# Mutating a nanobody against an Smr domain-containing protein

The surface this nanobody covers is largely helical, with hydrophobic side chains set among polar and charged ones. It belongs to an Smr domain-containing protein from Mycoplasmatota.

Target sequence: MNFDYSFSIDLHGQDTTEATASVLNALFSFEQNRNYEFFDIITGNGSGALKFVVLDLLEKERYNYRFLNQSQSAIRVFKRFKRHFD

Starting nanobody: QLQLQESGPGLVKPSETLSLTCTVSGGSISGGIALWGWIRQPPGKGLEWIGHIIVGYSANYNPSLENRVTISVDTSKNQFSLKLSSVTAADTAVYYCARRGYGSGSGGLFDYRGQGTLVTVSS

Predicted complex (target, then binder):
Amino acid sequence: MNFDYSFSIDLHGQDTTEATASVLNALFSFEQNRNYEFFDIITGNGSGALKFVVLDLLEKERYNYRFLNQSQSAIRVFKRFKRHFD
Amino acid sequence: QLQLQESGPGLVKPSETLSLTCTVSGGSISGGIALWGWIRQPPGKGLEWIGHIIVGYSANYNPSLENRVTISVDTSKNQFSLKLSSVTAADTAVYYCARRGYGSGSGGLFDYRGQGTLVTVSS
């Protein structure tokens, strides 16, 4: 069985408004495809503005996430209600 | 309170273009970041996502339809629209316009939906 279980988006070079739009579109794709278990957001090592905007959006949308690296420039986002699909 | 209403012809001839407009009231389509989208339900089948747009950005379309579909926005009329070209009987469905805002808390892909309008493709 050959399913994609994850994808990633890269936000470096985007401003905060563009990044918000990118993340909202990614969340839509994530929820549309039941096979995805997580996706990754790359914010880069800039001023932290993209990271802040991304975390604020994820928290308002009530997604669980974790950082993939010490610099916190890579964020993994998980499905919220995986066990509620029954 | 936000309301969405579909309008457009209920009957379209094969090979022609299906054209629908969604009028938004109770809020502005340009007031914040949100997805404004179209979904459809063919008779006896499930809901199918057609596409959506974030105002100021490019639209995103279902890959199965992307070469026939255009979604556009008219902020001055607080409306967004669907054009689906080269229709066949397979495009007969109830068409809904819909919205997804950020911070909705989840549950579904869209948090607001119109009542729907039946479009029949028939010669």
């Amino acid at each position: 069985m050959n399913f994609d279980y994850s994808f990633s988006i890269d936000l470096h070079g985007q401003d905060t408004t563009e990044a918000t739009a990118s993340v909202l579109n990614a969340l839509f794709s994530f929820e549309q495809n039941r096979n995805y278990e997580f996706f990754d957001i790359i914010t880069g090592n800039g001023s932290g503005a993209l990271k802040f905007v991304v975390l604020d959006l994820l928290e308002k949308e009530r997604y669980n996430y974790r950082f993939l690296n010490q610099s916190q420039s890579a964020i993994r986002v998980f499905k919220r209600f995986k066990r509620h699909f029954d | 309170q936000l309301q969405l209403q579909e309008s457009g012809p209920g009957l379209v001839k094969p090979s022609e273009t299906l054209s629908l407009t969604c009028t938004v009231s109770g809020g502005s389509i340009s007031g914040g970041i949100a997805l404004w989208g179209w979904i459809r339900q063919p008779p006896g089948k499930g809901l199918e996502w057609i596409g959506h747009i974030i105002v100021g950005y490019s639209a995103n379309y279902n890959p199965s339809l992307e070469n026939r579909v255009t979604i556009s926005v008219d902020t001055s009329k607080n409306q967004f629209s669907l054009k689906l070209s080269s229709v066949t009987a397979a495009d007969t469905a109830v068409y809904y316009c819909a919205r997804r805002g950020y911070g909705s808390g989840s549950g579904g892909l869209f948090d607001y939906r119109g009542q729907g309008t039946l479009v029949t493709v028939s010669s």

Numbering runs sequentially along each chain, not by an antibody scheme. All structures and binding changes here are computed predictions, not laboratory measurements.

Initially, nanobody Leu35, Trp49, His52, Leu109 and Phe110 gather around target Phe28. Nanobody His52 and Asn60 hydrogen-bond to target Asn25, and nanobody Arg100 forms a salt bridge with target Glu61. Each trial mutates the incumbent, the best nanobody so far, and is compared with it.

## Trial 1: p.Tyr102His and p.Ser106Glu

What do a smaller ring and an added acid do in CDR3?

Result: Predicted binding is essentially unchanged, and the incumbent stays. Tyr102 rests against target Leu24, Leu57 and Lys60, whereas histidine only grazes that area. Glu106 adds a backbone hydrogen bond to target Arg80, but nanobody Tyr57 loses its bond to target Glu18. These changes may cancel.

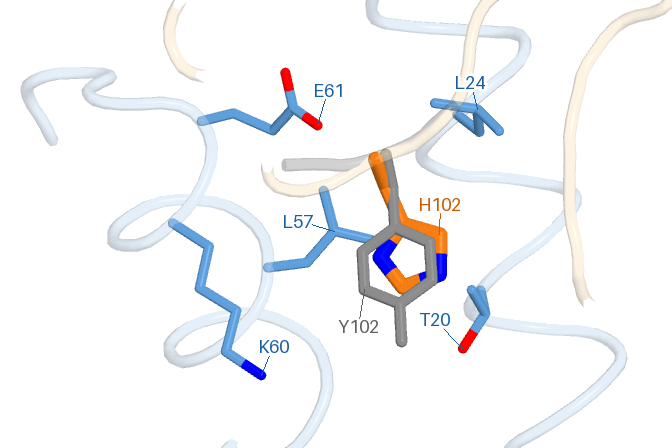
p.Tyr102His, old side chain gray and new orange, with target Leu24, Leu57 and Lys60 in blue. Each close-up shows one of several predicted models, with close polar atoms joined by dashes; the text counts only contacts that most of the models share.

## Trial 2: p.Ile54Gln

How does a polar amide fare at this CDR2 position?

Result: The mutation is predicted to destabilize the complex greatly. Ile54 sits against target Ala21, whose methyl group probably prefers a nonpolar partner. The mutant cannot be placed reliably, so its contacts are unknown.

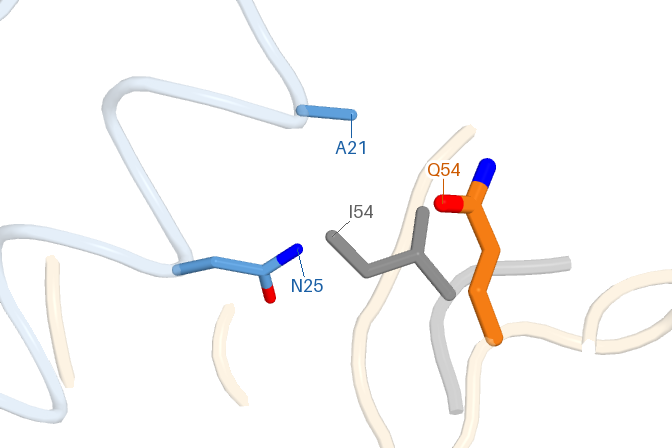
p.Ile54Gln with target Ala21 and Asn25.

## Trial 3: p.Ile33Trp and p.Ser106Leu

What follows from larger hydrophobic residues in CDR1 and CDR3?

Result: The predicted effect is about neutral, and neither is kept. Ile33 contacts target Thr20, while tryptophan also reaches Thr17, Ala21 and Leu24. Position 106 remains peripheral. Nanobody Tyr57 loses its hydrogen bond to target Glu18, possibly offsetting the broader packing.

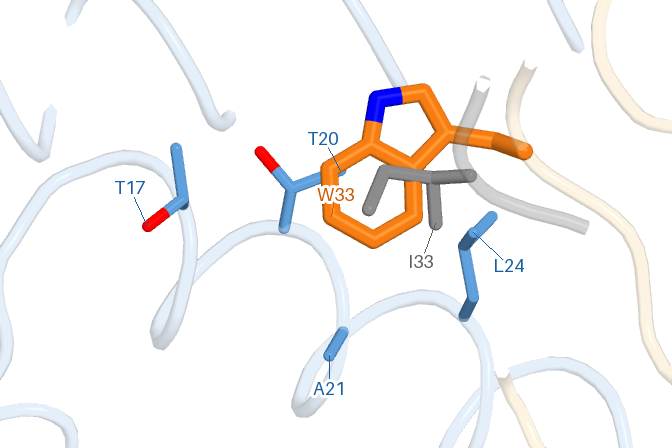
p.Ile33Trp with target Thr17, Thr20, Ala21 and Leu24.

## Trial 4: p.Tyr102Val

What happens when a branched side chain replaces this CDR3 ring?

Result: Predicted binding is improved, and this design becomes the incumbent. Tyrosine spans target Leu24, Leu57 and Lys60, while valine here packs against only Leu57. A compact nonpolar group may fit more comfortably, though the contacts alone do not explain the gain.

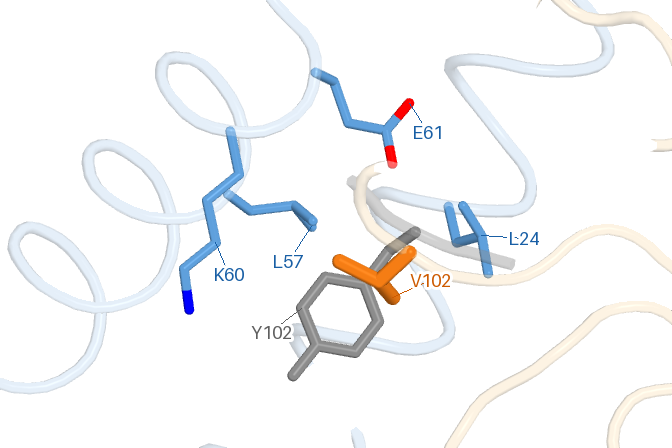
p.Tyr102Val with target Leu24, Leu57 and Lys60.

## Trial 5: p.Tyr57Phe and p.Gly105Asp

What if CDR2 loses a hydroxyl and CDR3 acquires an acid?

Result: Predicted binding stays about level, so the incumbent remains. Phe57 covers target Glu18 and Ala21 as tyrosine does, suggesting the hydroxyl is dispensable. Asp105 gives up glycine's faint contacts with target Glu61 and Arg80.

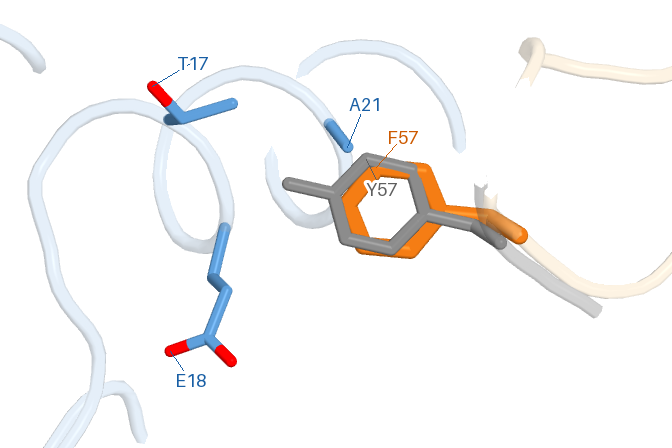
p.Tyr57Phe with target Thr17, Glu18 and Ala21.

## Trial 6: p.Gly107Phe

How does an aromatic ring compare with glycine in CDR3?

Result: The predicted effect is negative. Phenylalanine lies against target Arg80, which glycine merely brushes. The loop may need glycine's flexibility more than the added contact.

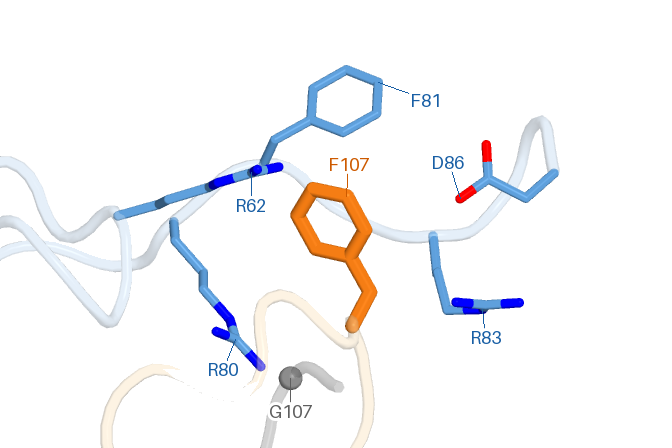
p.Gly107Phe with target Arg62, Arg80 and Arg83.

## Trial 7: p.Ile54Pro

What does proline do in CDR2?

Result: Predicted binding is reduced. Proline meets target Ala21 just as isoleucine does, so the cost may come from its different shape or constrained backbone.

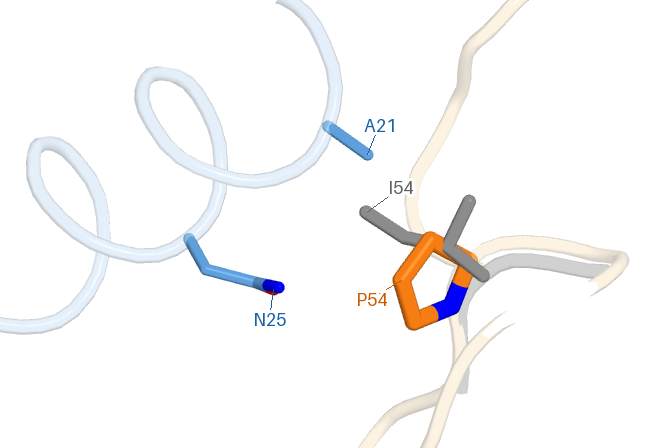
p.Ile54Pro with target Ala21 and Asn25.

## Trial 8: p.Gly105Gln and p.Gly108Ser

What if two CDR3 glycines become neutral polar residues?

Result: The pair is predicted to stabilize the complex, and both join the incumbent. Light contacts shift from target Glu61 and Arg80 to Arg62 at position 105, and from target Glu31 to His84, Phe85 and Asp86 at position 108. Nanobody Asn60 regains its hydrogen bond to target Asn25, and nanobody Arg100 no longer lies near the like-charged target Arg80. The loop may settle better against the target's C-terminal tail, but neither mutation can be credited alone.

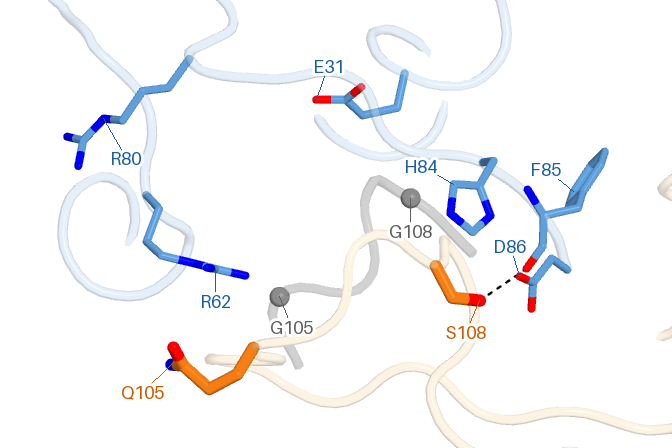
p.Gly105Gln and p.Gly108Ser with target Arg62, His84, Phe85 and Asp86.

## Trial 9: p.Val102Tyr and p.Ser108Gly

How do two starting CDR3 residues behave alongside Gln105?

Result: The predicted effect is strongly negative. Val102 now contacts target Leu24, Leu57 and Lys60; tyrosine loses Leu24 but hydrogen-bonds to target Asp56. Gly108 lets go of the tail, and nanobody Arg100 again approaches target Arg80. Lost packing and charge repulsion may outweigh the new bonding, which also links nanobody Gln105 to target Arg62.

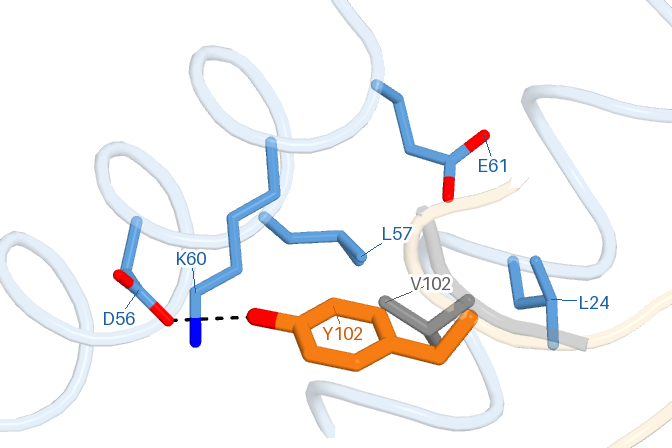
p.Val102Tyr with target Leu24, Asp56, Leu57 and Lys60.

## Trial 10: p.Asn60Tyr

What comes of exchanging a CDR2 amide for an aromatic ring?

Result: The exchange is predicted to destabilize the complex. Asparagine's hydrogen bond to target Asn25 gives way to simple packing, which probably serves that polar side chain less well.

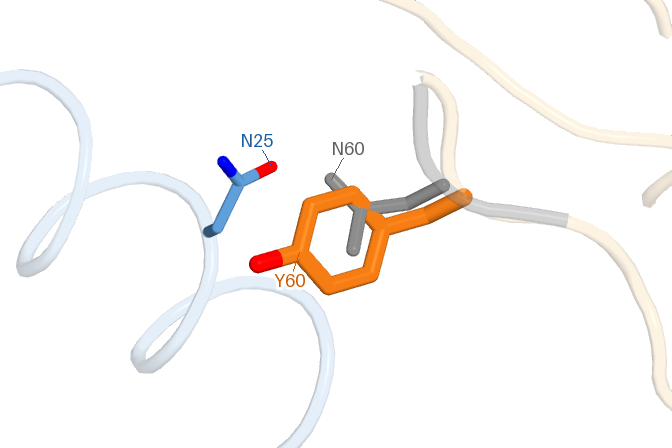
p.Asn60Tyr with target Asn25.

## Trial 11: p.Ile54Leu and p.Arg100Tyr

What if CDR2 takes an isomer of isoleucine while CDR3 sheds a charge?

Result: Predicted binding is sharply reduced. In the incumbent, Ile54 touches target Ala21, and Arg100 pairs with target Glu61 despite lying near target Arg83. The mutant has no dependable modelled arrangement. Removing the salt bridge is a plausible cause, but leucine may also contribute.

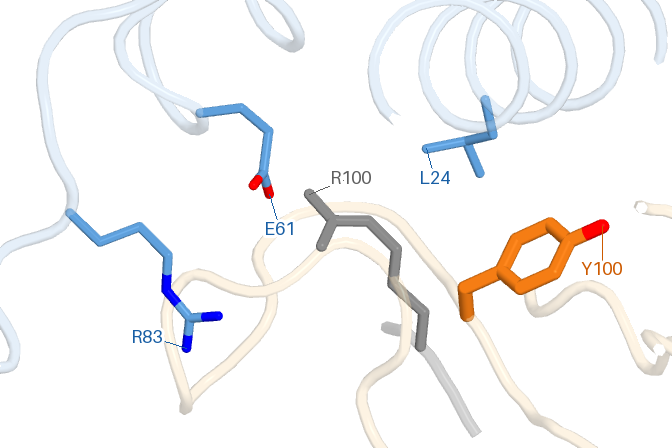
p.Arg100Tyr with target Leu24, Glu61 and Arg83.

## Trial 12: p.Val102Tyr and p.Ser108Glu

How does tyrosine fare when paired with an acid in CDR3?

Result: The predicted effect is negative. Compared with valine, tyrosine keeps target Leu57 but trades Leu24 and Lys60 for Thr20 and Glu61. Glu108 lacks serine's light contact with the tail, perhaps repelled by target Asp86. Either mutation could be responsible.

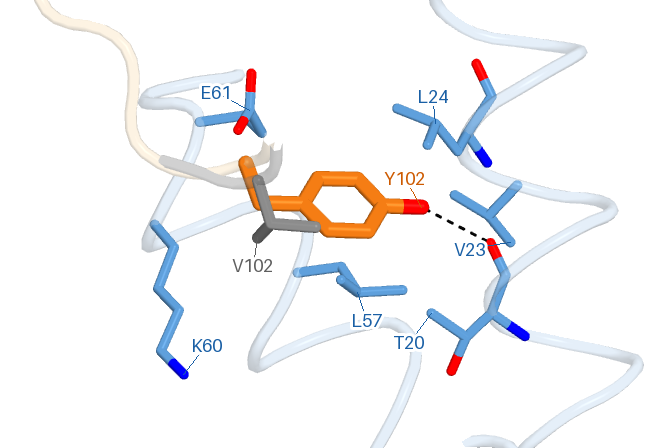
p.Val102Tyr with target Thr20, Leu24, Leu57 and Glu61.

## Trial 13: p.Leu109Phe

What does an aromatic residue in CDR3 do beside target Phe28?

Result: Predicted binding is reduced. Both residues contact target Phe28 and Glu31. Phenylalanine adds target Leu27 but loses leucine's packing against His84 and Phe85 and its backbone hydrogen bond with His84. Nanobody Asn60 also loses its bond to target Asn25. The ring may be too bulky to accommodate the tail.

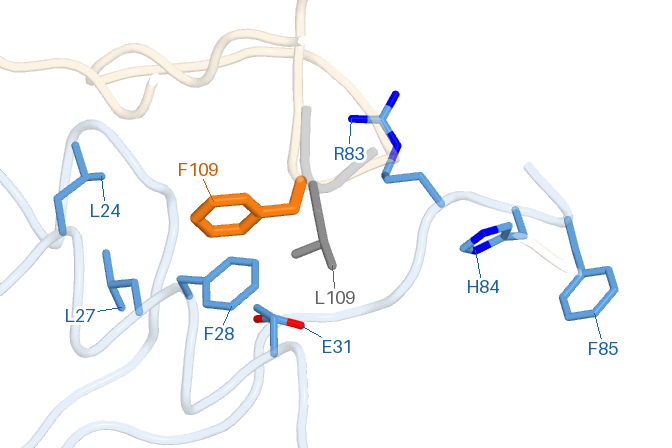
p.Leu109Phe with target Leu27, Phe28, His84 and Phe85.

## Trial 14: p.Ser104Pro

What happens when proline stiffens CDR3?

Result: The mutation is predicted to destabilize the complex. Serine skims target Glu61, whereas proline leans on target Arg62, and nanobody Arg100 gains a salt bridge with target Glu31. These contacts do not explain the loss; backbone strain might.

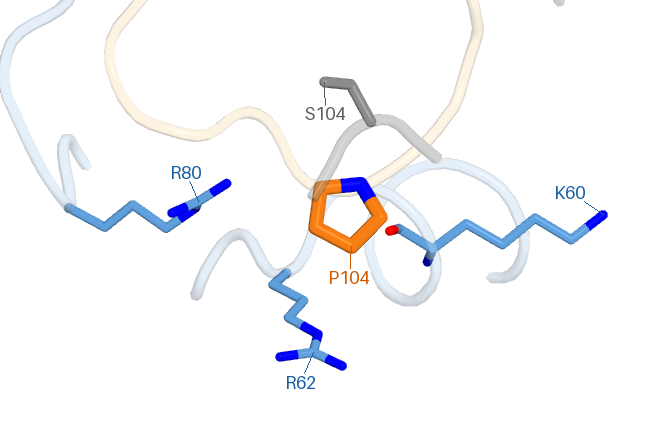
p.Ser104Pro with target Lys60, Arg62 and Arg80.

## Trial 15: p.Ile54Asn

How does a short amide compare with isoleucine in CDR2?

Result: Predicted binding is greatly reduced. Asparagine hydrogen-bonds to target Asn25 but abandons isoleucine's packing against target Ala21. Neither that bond nor new tail contacts elsewhere seem to replace the nonpolar fit.

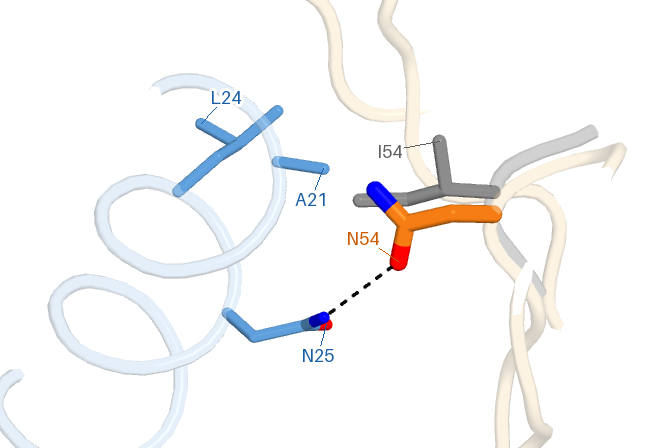
p.Ile54Asn with target Ala21, Leu24 and Asn25.

## Trial 16: p.Gln105Arg and p.Leu109Phe

What do a positive charge and a ring do together in CDR3?

Result: Their predicted effect is negative. Gln105 only grazes target Arg62, while arginine presses a like charge against it. Phe109 retains target Phe28 but loses Glu31, His84 and Phe85. Since p.Leu109Phe is unfavorable alone, arginine's share is uncertain.

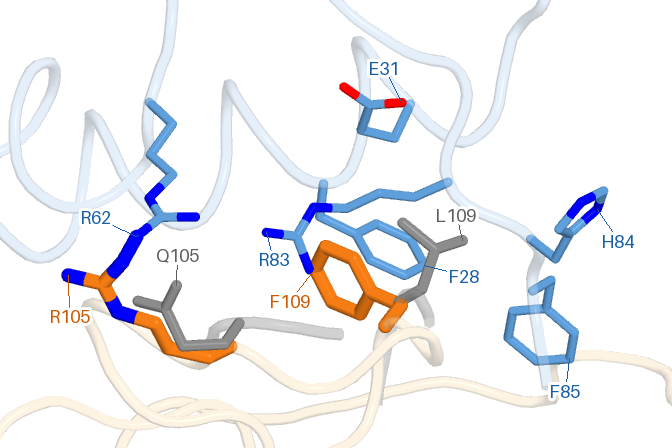
p.Gln105Arg and p.Leu109Phe with target Phe28, Arg62, His84 and Phe85.

## Trial 17: p.Leu35Tyr

What if this CDR1 leucine becomes a ring bearing a hydroxyl?

Result: The change is predicted to destabilize the complex severely. Tyrosine keeps leucine's contacts with target Leu24 and Phe28 and hydrogen-bonds to the Leu24 backbone. However, nanobody Ile33, Ile54 and Tyr57 lose their packing against target Thr20, Ala21 and Glu18, respectively, suggesting that the extra bulk displaces its neighbors.

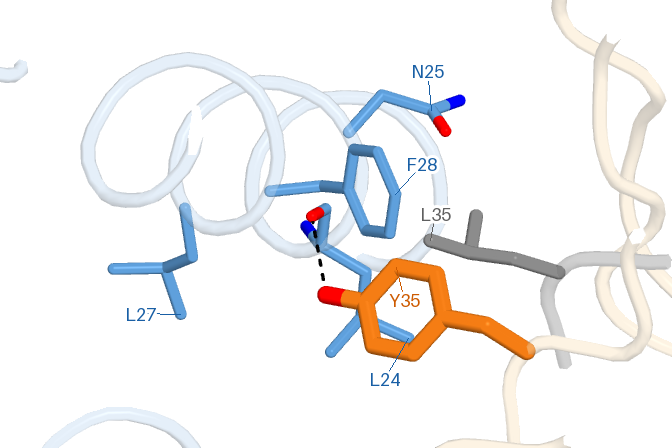
p.Leu35Tyr with target Leu24, Asn25 and Phe28.

## The design with p.Tyr102Val, p.Gly105Gln and p.Gly108Ser

The best design overall comes from trial 8. Its predicted binding is greatly improved over the start, with moderate confidence in the modelled interface.

Final nanobody: QLQLQESGPGLVKPSETLSLTCTVSGGSISGGIALWGWIRQPPGKGLEWIGHIIVGYSANYNPSLENRVTISVDTSKNQFSLKLSSVTAADTAVYYCARRGVGSQSGSLFDYRGQGTLVTVSS

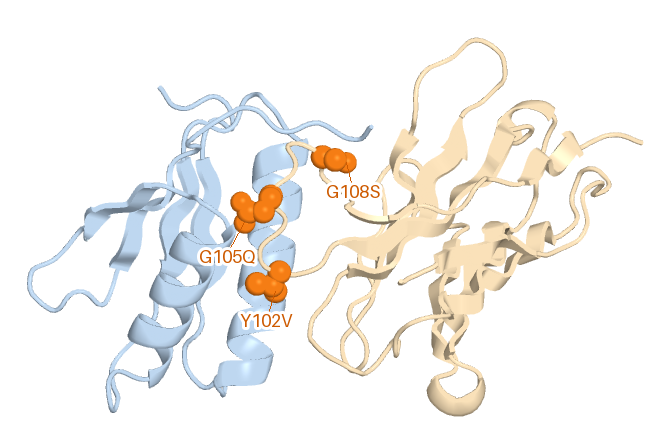
The final complex, target pale blue and nanobody pale orange, with mutated side chains as orange spheres.

## What does this target want from a binder?

The predictions favor closely fitted hydrophobic residues over the target's helices: nanobody Ile54 on target Ala21, compact Val102 on target Leu24 and Leu57, and nanobody Leu35, Trp49, Leu109 and Phe110 around target Phe28. The favored design also keeps polar partners, with nanobody His52 and Asn60 bonding to target Asn25, and nanobody Arg100 pairing with target Glu61.

In CDR3, the predictions favor neutral polar Gln105 and Ser108 together, with the backbones of Gly107 and Leu109 bonding to target His84. They disfavor amides or proline at nanobody position 54, proline at 104, and aromatic replacements at 35, 60, 107 and 109. An added contact is no sure gain, especially when it disturbs existing packing.